Side chains at a nanobody interface with a GIY-YIG nuclease

Our target is a GIY-YIG nuclease family protein from Bacteroidota, possibly a single domain of it: MTYKTYILFSPSKNRFYIGSTSDELSQRIRRHNTNHKGFTGNNADWILMYYEQFSTKKEALDRERQIKAWKSKVKILALINKLS

Our starting binder is this nanobody: EVQLVESGGGVVQPGGSLRLSCAASGFTIRNFASYWYRQAAGIERELIASIGFGDVATYVDSVKGRFTISRDNSENTMYLQMNSLRAEDTGLYYCAKLNLRADPETDYVYNNDYWGQGTLVTVSS

Co-folded model of the target and the binder:
Amino acid sequence: MTYKTYILFSPSKNRFYIGSTSDELSQRIRRHNTNHKGFTGNNADWILMYYEQFSTKKEALDRERQIKAWKSKVKILALINKLS
Amino acid sequence: EVQLVESGGGVVQPGGSLRLSCAASGFTIRNFASYWYRQAAGIERELIASIGFGDVATYVDSVKGRFTISRDNSENTMYLQMNSLRAEDTGLYYCAKLNLRADPETDYVYNNDYWGQGTLVTVSS
């Protein structure tokens, strides 16, 4: 079983989301995009930007906390683009 | 310069299939998150499928199991295979490339995505 730390971006909200999961990523992201937006019925537009895999849950959670602790959208974008 | 050109739209009966293409130039499509929106008359546009890092694809519930997003690096093209089409799938389909810009002075990230012109899909008897 692999654990993932992942970064999503929503173009409509102009926001990042950082999370971790043992689920298959496409299923997890579909859940994020499932219509929970009240009466308008519009789906969210979260897109997978980046992920890292780990063999333990603790490692994935620690990485998630580390990325969140940056409190910096610019550093998050730099991680996403690290080889580009 | 970045360009996206959609093609493959048309008129099809319910239950039919279409394959949309999004030809990219000015960037390598595999290196960026890309997605399909659709817009029906009188409705806000909606994200229907995306393909991101590691070719991870996502779909909204209304198209899951019927639509498949993919990309072909050798042709620099993204595709949307649409099967089992329904009347509610009628609309203008756009492909888009996510374009995030950073301002390190303010710690702000702007989304200034690129869009194609759209290709029309009509599902009617």

The site centres on target strands carrying F9, F16 and I47 through Y51, flanked by loops and by helices carrying R30, K73, V74 and L77. The binder's CDR1 and CDR2 sit around target I47 to Y51, while CDR3 reaches across target F9 toward V74. Residues are numbered sequentially along each chain, without an antibody numbering scheme.

Every structure and every effect on binding here comes from a computer model, and none is measured. Each step mutates the best design so far, the incumbent, and is compared with it.

We begin in CDR2 with S50K, at a serine that rests against target I47. The S50K variant is predicted to lose affinity. The lysine keeps that contact and hydrogen bonds to the backbone of target D45, but CDR3 contacts shift. Perhaps fitting a long, charged side chain beside a hydrophobic one costs more than the bond returns.

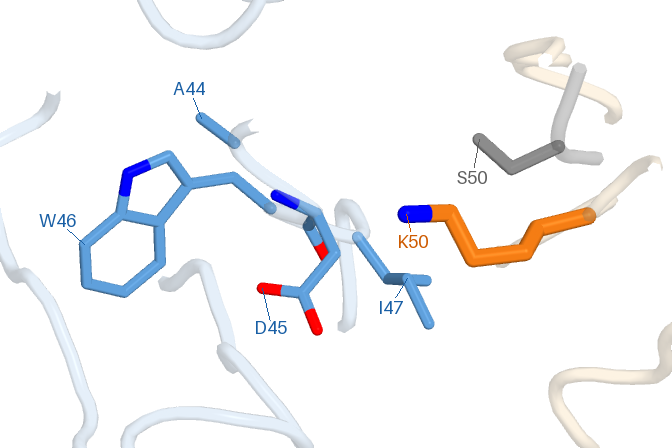
S50K near target D45, W46 and I47, with the old side chain gray, the new one orange and target residues blue. These views use one predicted model apiece and draw its polar contacts as dashes; the discussion ignores those that don't recur across predictions.

Next is D107I in CDR3, where the aspartate hydrogen bonds to target S72 and to the backbone of K73 and V74. If we introduce it, we see looser predicted binding. The isoleucine only leans on target V74. Aspartate is well suited to capping exposed backbone amides at the start of a helix, and that is probably the role we have lost.

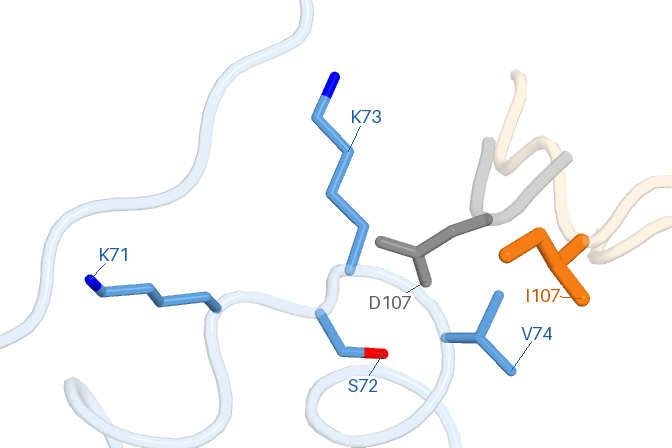
D107I beside target S72, K73 and V74.

Y110W enlarges a CDR3 tyrosine that just grazes target N14. In this variant, modelled recognition of the target is about equal to the incumbent's. Tryptophan also just grazes N14, and although contacts appear elsewhere, the position itself seems too peripheral to matter much.

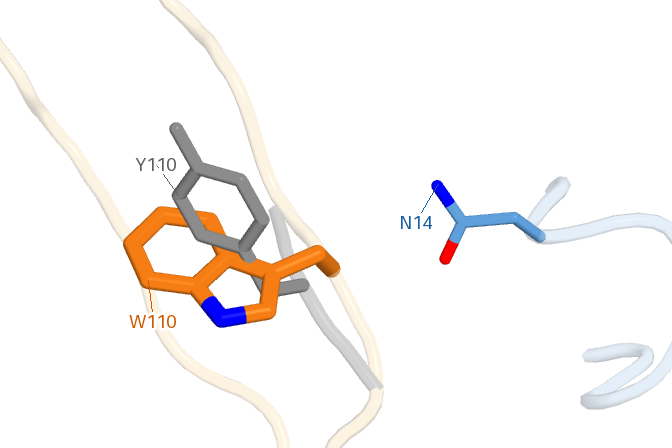
Y110W with target N14.

L98R replaces a CDR3 leucine nestled among target F9, P11 and M49. The variant suffers a large loss of predicted affinity. The model cannot place this binder reliably, so we have no new contacts to read, but burying a charge in that nonpolar patch is a likely cause.

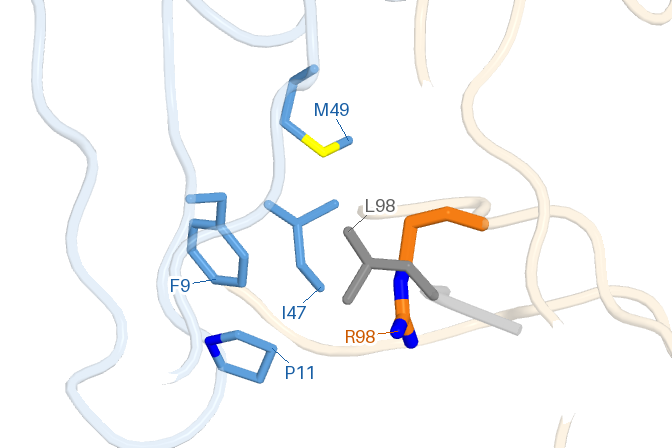
L98R among target F9, P11, I47 and M49.

In CDR1, Y35G removes a ring lying against target P11 and I47. With this mutation, we expect looser binding. Glycine makes no lasting contact with the target, which suggests that the ring supplies useful cover for those hydrophobic residues.

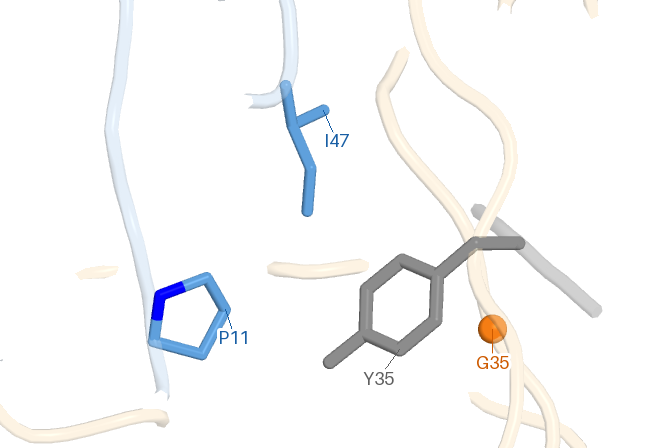
Y35G opposite target P11 and I47.

Also in CDR1, R30I changes a binder arginine that has no consistent partner on the target. Computed recognition stays about level with the incumbent's. Isoleucine finds no partner either, presumably because the position lies outside the interface.

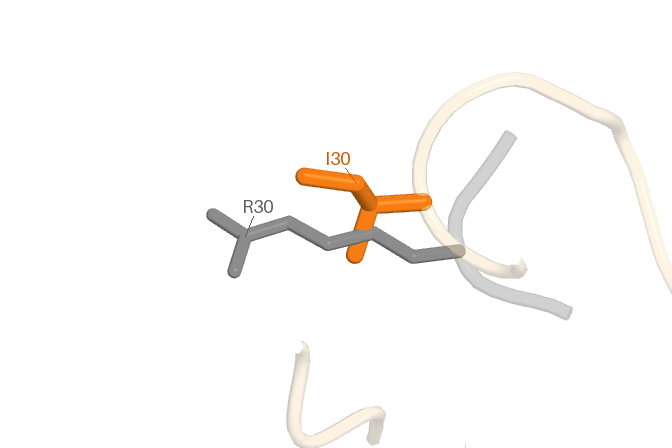
Binder mutation R30I, with no target residue near enough to draw.

Back in CDR3, A102W replaces an alanine touching target V74. The A102W variant loses affinity in the prediction. No trustworthy arrangement of the complex emerges, and we can only infer that tryptophan is too bulky for the space beside this helix.

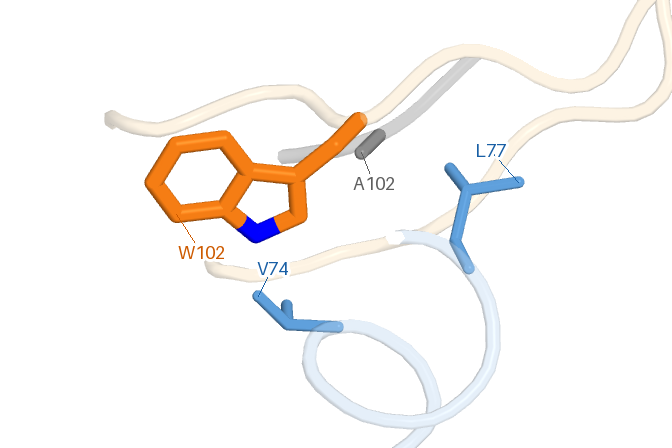
A102W next to target V74 and L77.

P104I changes a CDR3 proline that brushes target V74. If we introduce it, modelled binding holds about steady. Isoleucine is just as marginal against V74, so the loop apparently tolerates losing the proline's rigidity while gaining little.

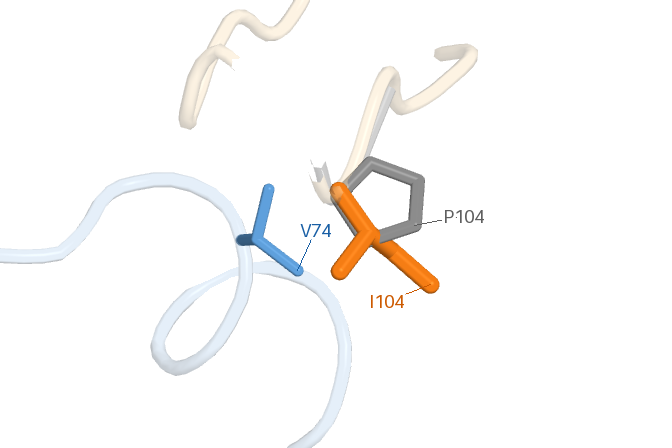
P104I with target V74.

Now consider L98F, again at the binder leucine that meets target F9, P11 and M49. Predicted recognition is poorer than in the incumbent. The ring keeps those partners and adds target I47, but binder S50 loses its own contact with I47, and CDR3 contacts rearrange. Taken with the arginine result, this suggests that the position needs both a nonpolar side chain and roughly leucine's size and shape.

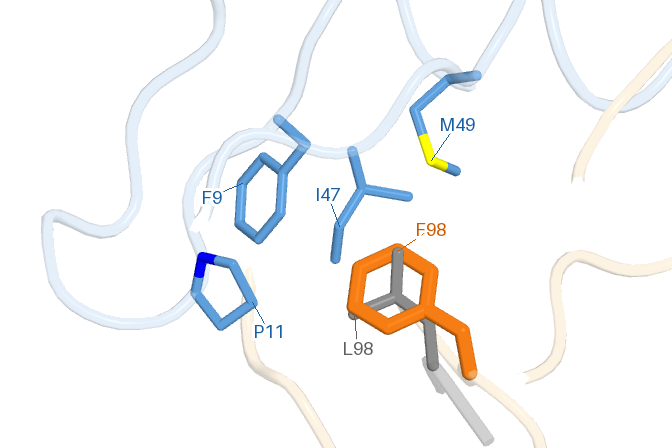
L98F among target F9, P11, I47 and M49.

P104L returns to the CDR3 proline at the fringe of target V74. This variant roughly keeps its computed affinity. Leucine does settle against V74, but a contact at the exposed rim may be worth little.

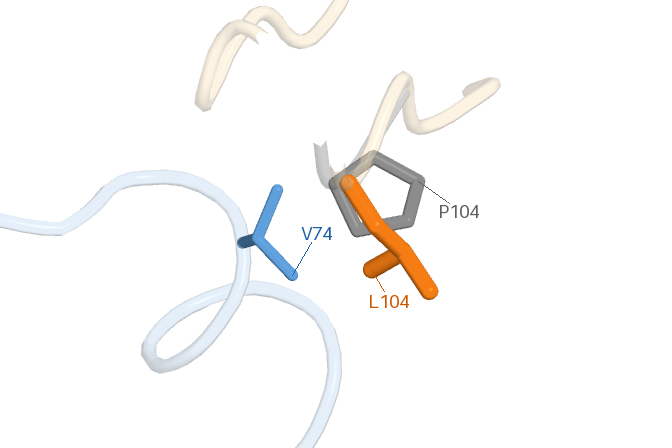
P104L with target V74.

V109Y alters a CDR3 valine that lies against target F16, K73 and L77 while its backbone hydrogen bonds to target N14. When we make this mutation, predicted binding loosens. The binder's placement becomes uncertain, plausibly because a tyrosine ring cannot fit where the valine sits.

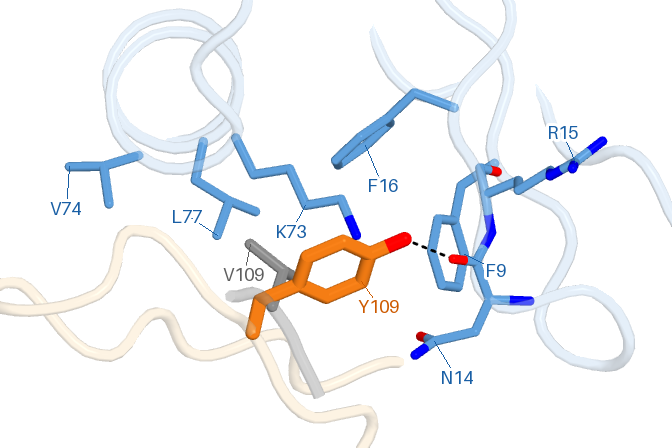
V109Y amid target F9, N14, F16, K73 and L77.

In CDR2, F53Y adds a hydroxyl to a ring lying over target M49, Y50 and Y51, at a residue whose backbone bonds to that of target L48. Modelled recognition is about the same as the incumbent's. Tyrosine preserves all of this and also reaches target L83, so the hydroxyl seems tolerated without being useful.

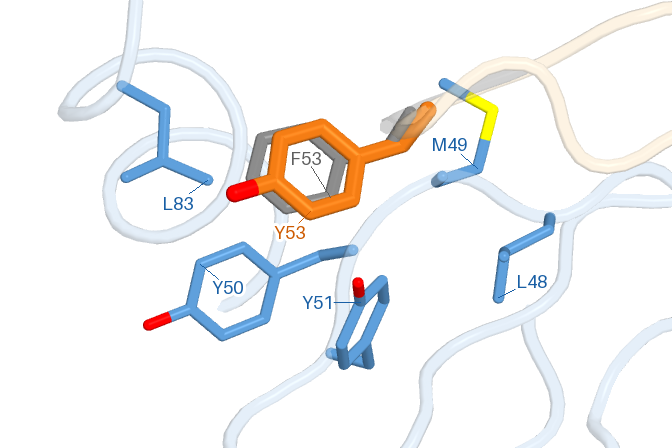
F53Y against target L48 through Y51 and L83.

The next step combines V56A in CDR2 with L100F and N111S in CDR3. The valine touches target S26 and L48, the leucine target F9, F16 and L77, and the asparagine target F9. This variant is predicted to lose a great deal of affinity, and the model gives no dependable complex. Lost packing at the shortened side chains or crowding by the ring could be responsible, but we cannot separate them.

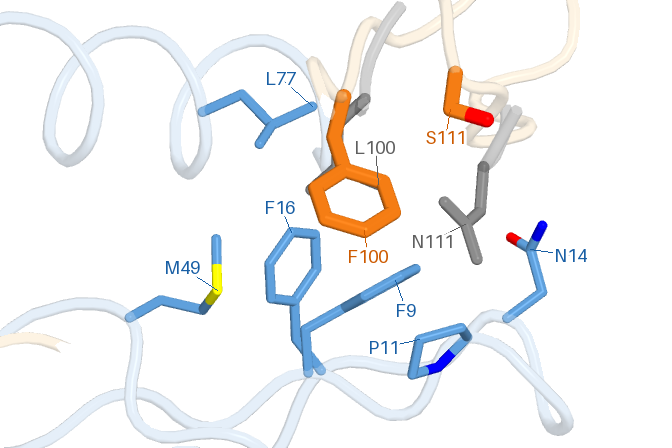
L100F and N111S near target F9, P11, N14, F16, M49 and L77.

Still working from the starting design, we try A102V at the CDR3 alanine touching target V74. Here we see tighter predicted binding, and this variant becomes the incumbent. Valine meets target K73 and L77 as well as V74, probably filling a space that alanine underfills and tryptophan overfills. Binder V109 trades target F16 and L77 for packing against F9 and N14. Binder D107 also loses its hydrogen bond to target S72, so that particular bond looks dispensable.

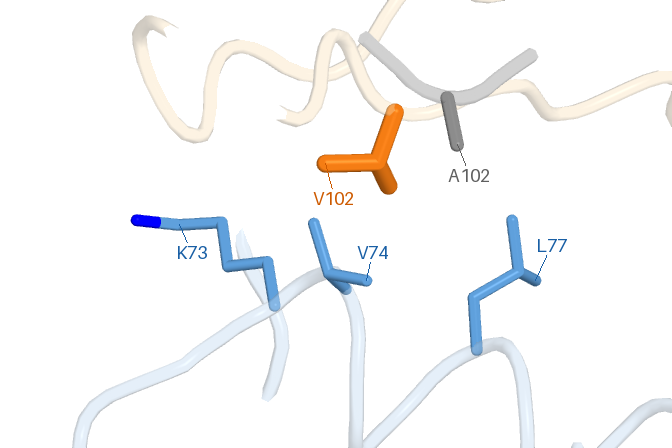
A102V against target K73, V74 and L77.

On that background we combine T58N in CDR2 with V109I and D113F in CDR3. The threonine contacts target I29, the valine target F9, N14 and K73, and the aspartate has no regular partner. Computed recognition improves over the incumbent, and all three mutations are carried forward.

Binder N58 only skims target I29, R30 and N33. Binder I109 keeps the valine's contacts and backbone bond while regaining target F16, and binder F113 finds target P11. Nearby, binder N111 now touches target F9 and hydrogen bonds to the P11 backbone. Fuller coverage of this hydrophobic patch is a reasonable explanation, though no single mutation can take the credit.

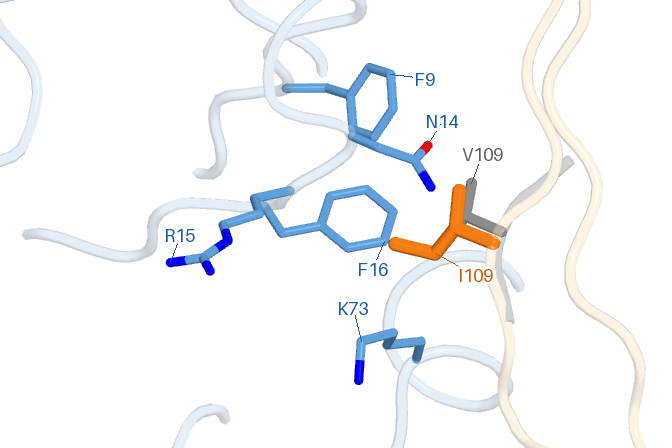
V109I beside target F9, N14, F16 and K73.

F53L revisits the CDR2 ring, which now spans target L48 through Y51 and L83. The variant keeps about the same predicted affinity, so the incumbent retains phenylalanine. Leucine gives up L83 but preserves the strand contacts and the backbone bond to L48, which appear to matter more than having an aromatic ring.

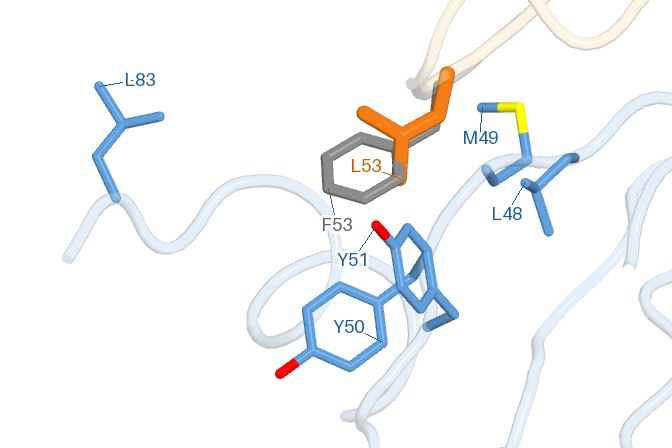
F53L against target L48 through Y51 and L83.

L100I moves the branch point of the CDR3 side chain touching target F9, F16 and L77. If we introduce it, modelled binding tightens, and we have a new incumbent. Isoleucine keeps F9 and L77 and exchanges F16 for target M49, while the backbone of binder Y59 gains a hydrogen bond to target R30. With hydrophobicity nearly unchanged, a better match of shape is the likely reason.

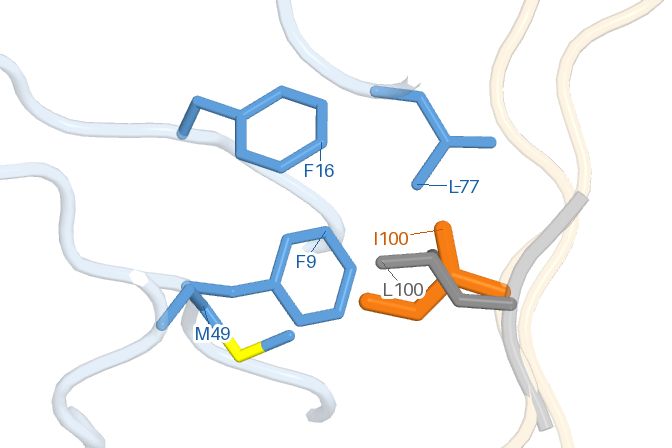
L100I among target F9, F16, M49 and L77.

S34M lengthens a CDR1 serine that has only glancing contact with target I47. Predicted recognition is about equal to the incumbent's, and the serine stays. Methionine engages I47 no further, perhaps because this side chain points away from the target.

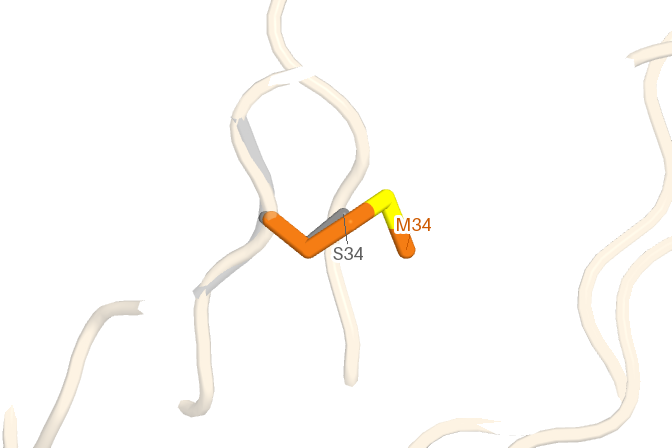
Binder mutation S34M, with no target residue near enough to draw.

The best design overall carries T58N, L100I, A102V, V109I and D113F. Its predicted binding is far better than the starting design's, and its interface is modelled with confidence. Its sequence is: EVQLVESGGGVVQPGGSLRLSCAASGFTIRNFASYWYRQAAGIERELIASIGFGDVANYVDSVKGRFTISRDNSENTMYLQMNSLRAEDTGLYYCAKLNIRVDPETDYIYNNFYWGQGTLVTVSS

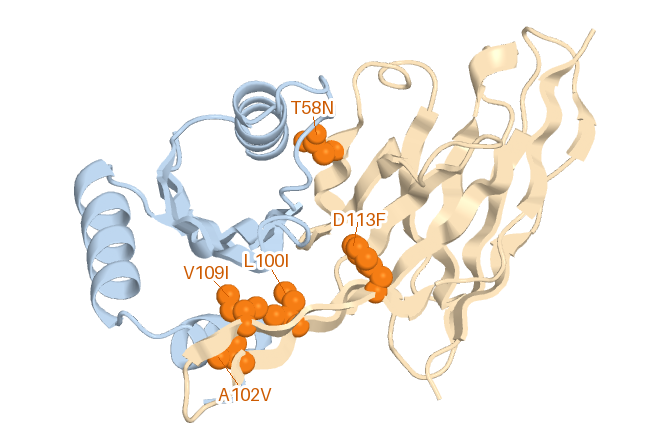
The whole final complex, with the target pale blue, the binder pale orange and side chains that differ from the start as orange spheres.

So what does this target want from a binder? The predictions favor medium-sized aliphatic side chains in CDR3, fitted to the hydrophobic surface formed by target F9, P11, F16, M49, V74 and L77. On the binder, that means leucine at 98, isoleucine at 100 and valine at 102, with I109 and F113 favored as part of a combination with N58. They also favor keeping binder Y35 over target P11 and I47.

Around that core, the preferred design holds the target's backbone, with binder D107 bonding to K73 and V74, binder N111 to P11, and the main chain of binder residue 53 to L48. Phenylalanine, tyrosine and leucine serve about equally at 53, and the changes tried at binder positions 30, 34, 104 and 110 make little difference.

The predictions argue against large rings at binder positions 98, 102 and 109, against long, positively charged side chains at 50 and 98, and against stripping away the ring at 35 or the carboxylate at 107.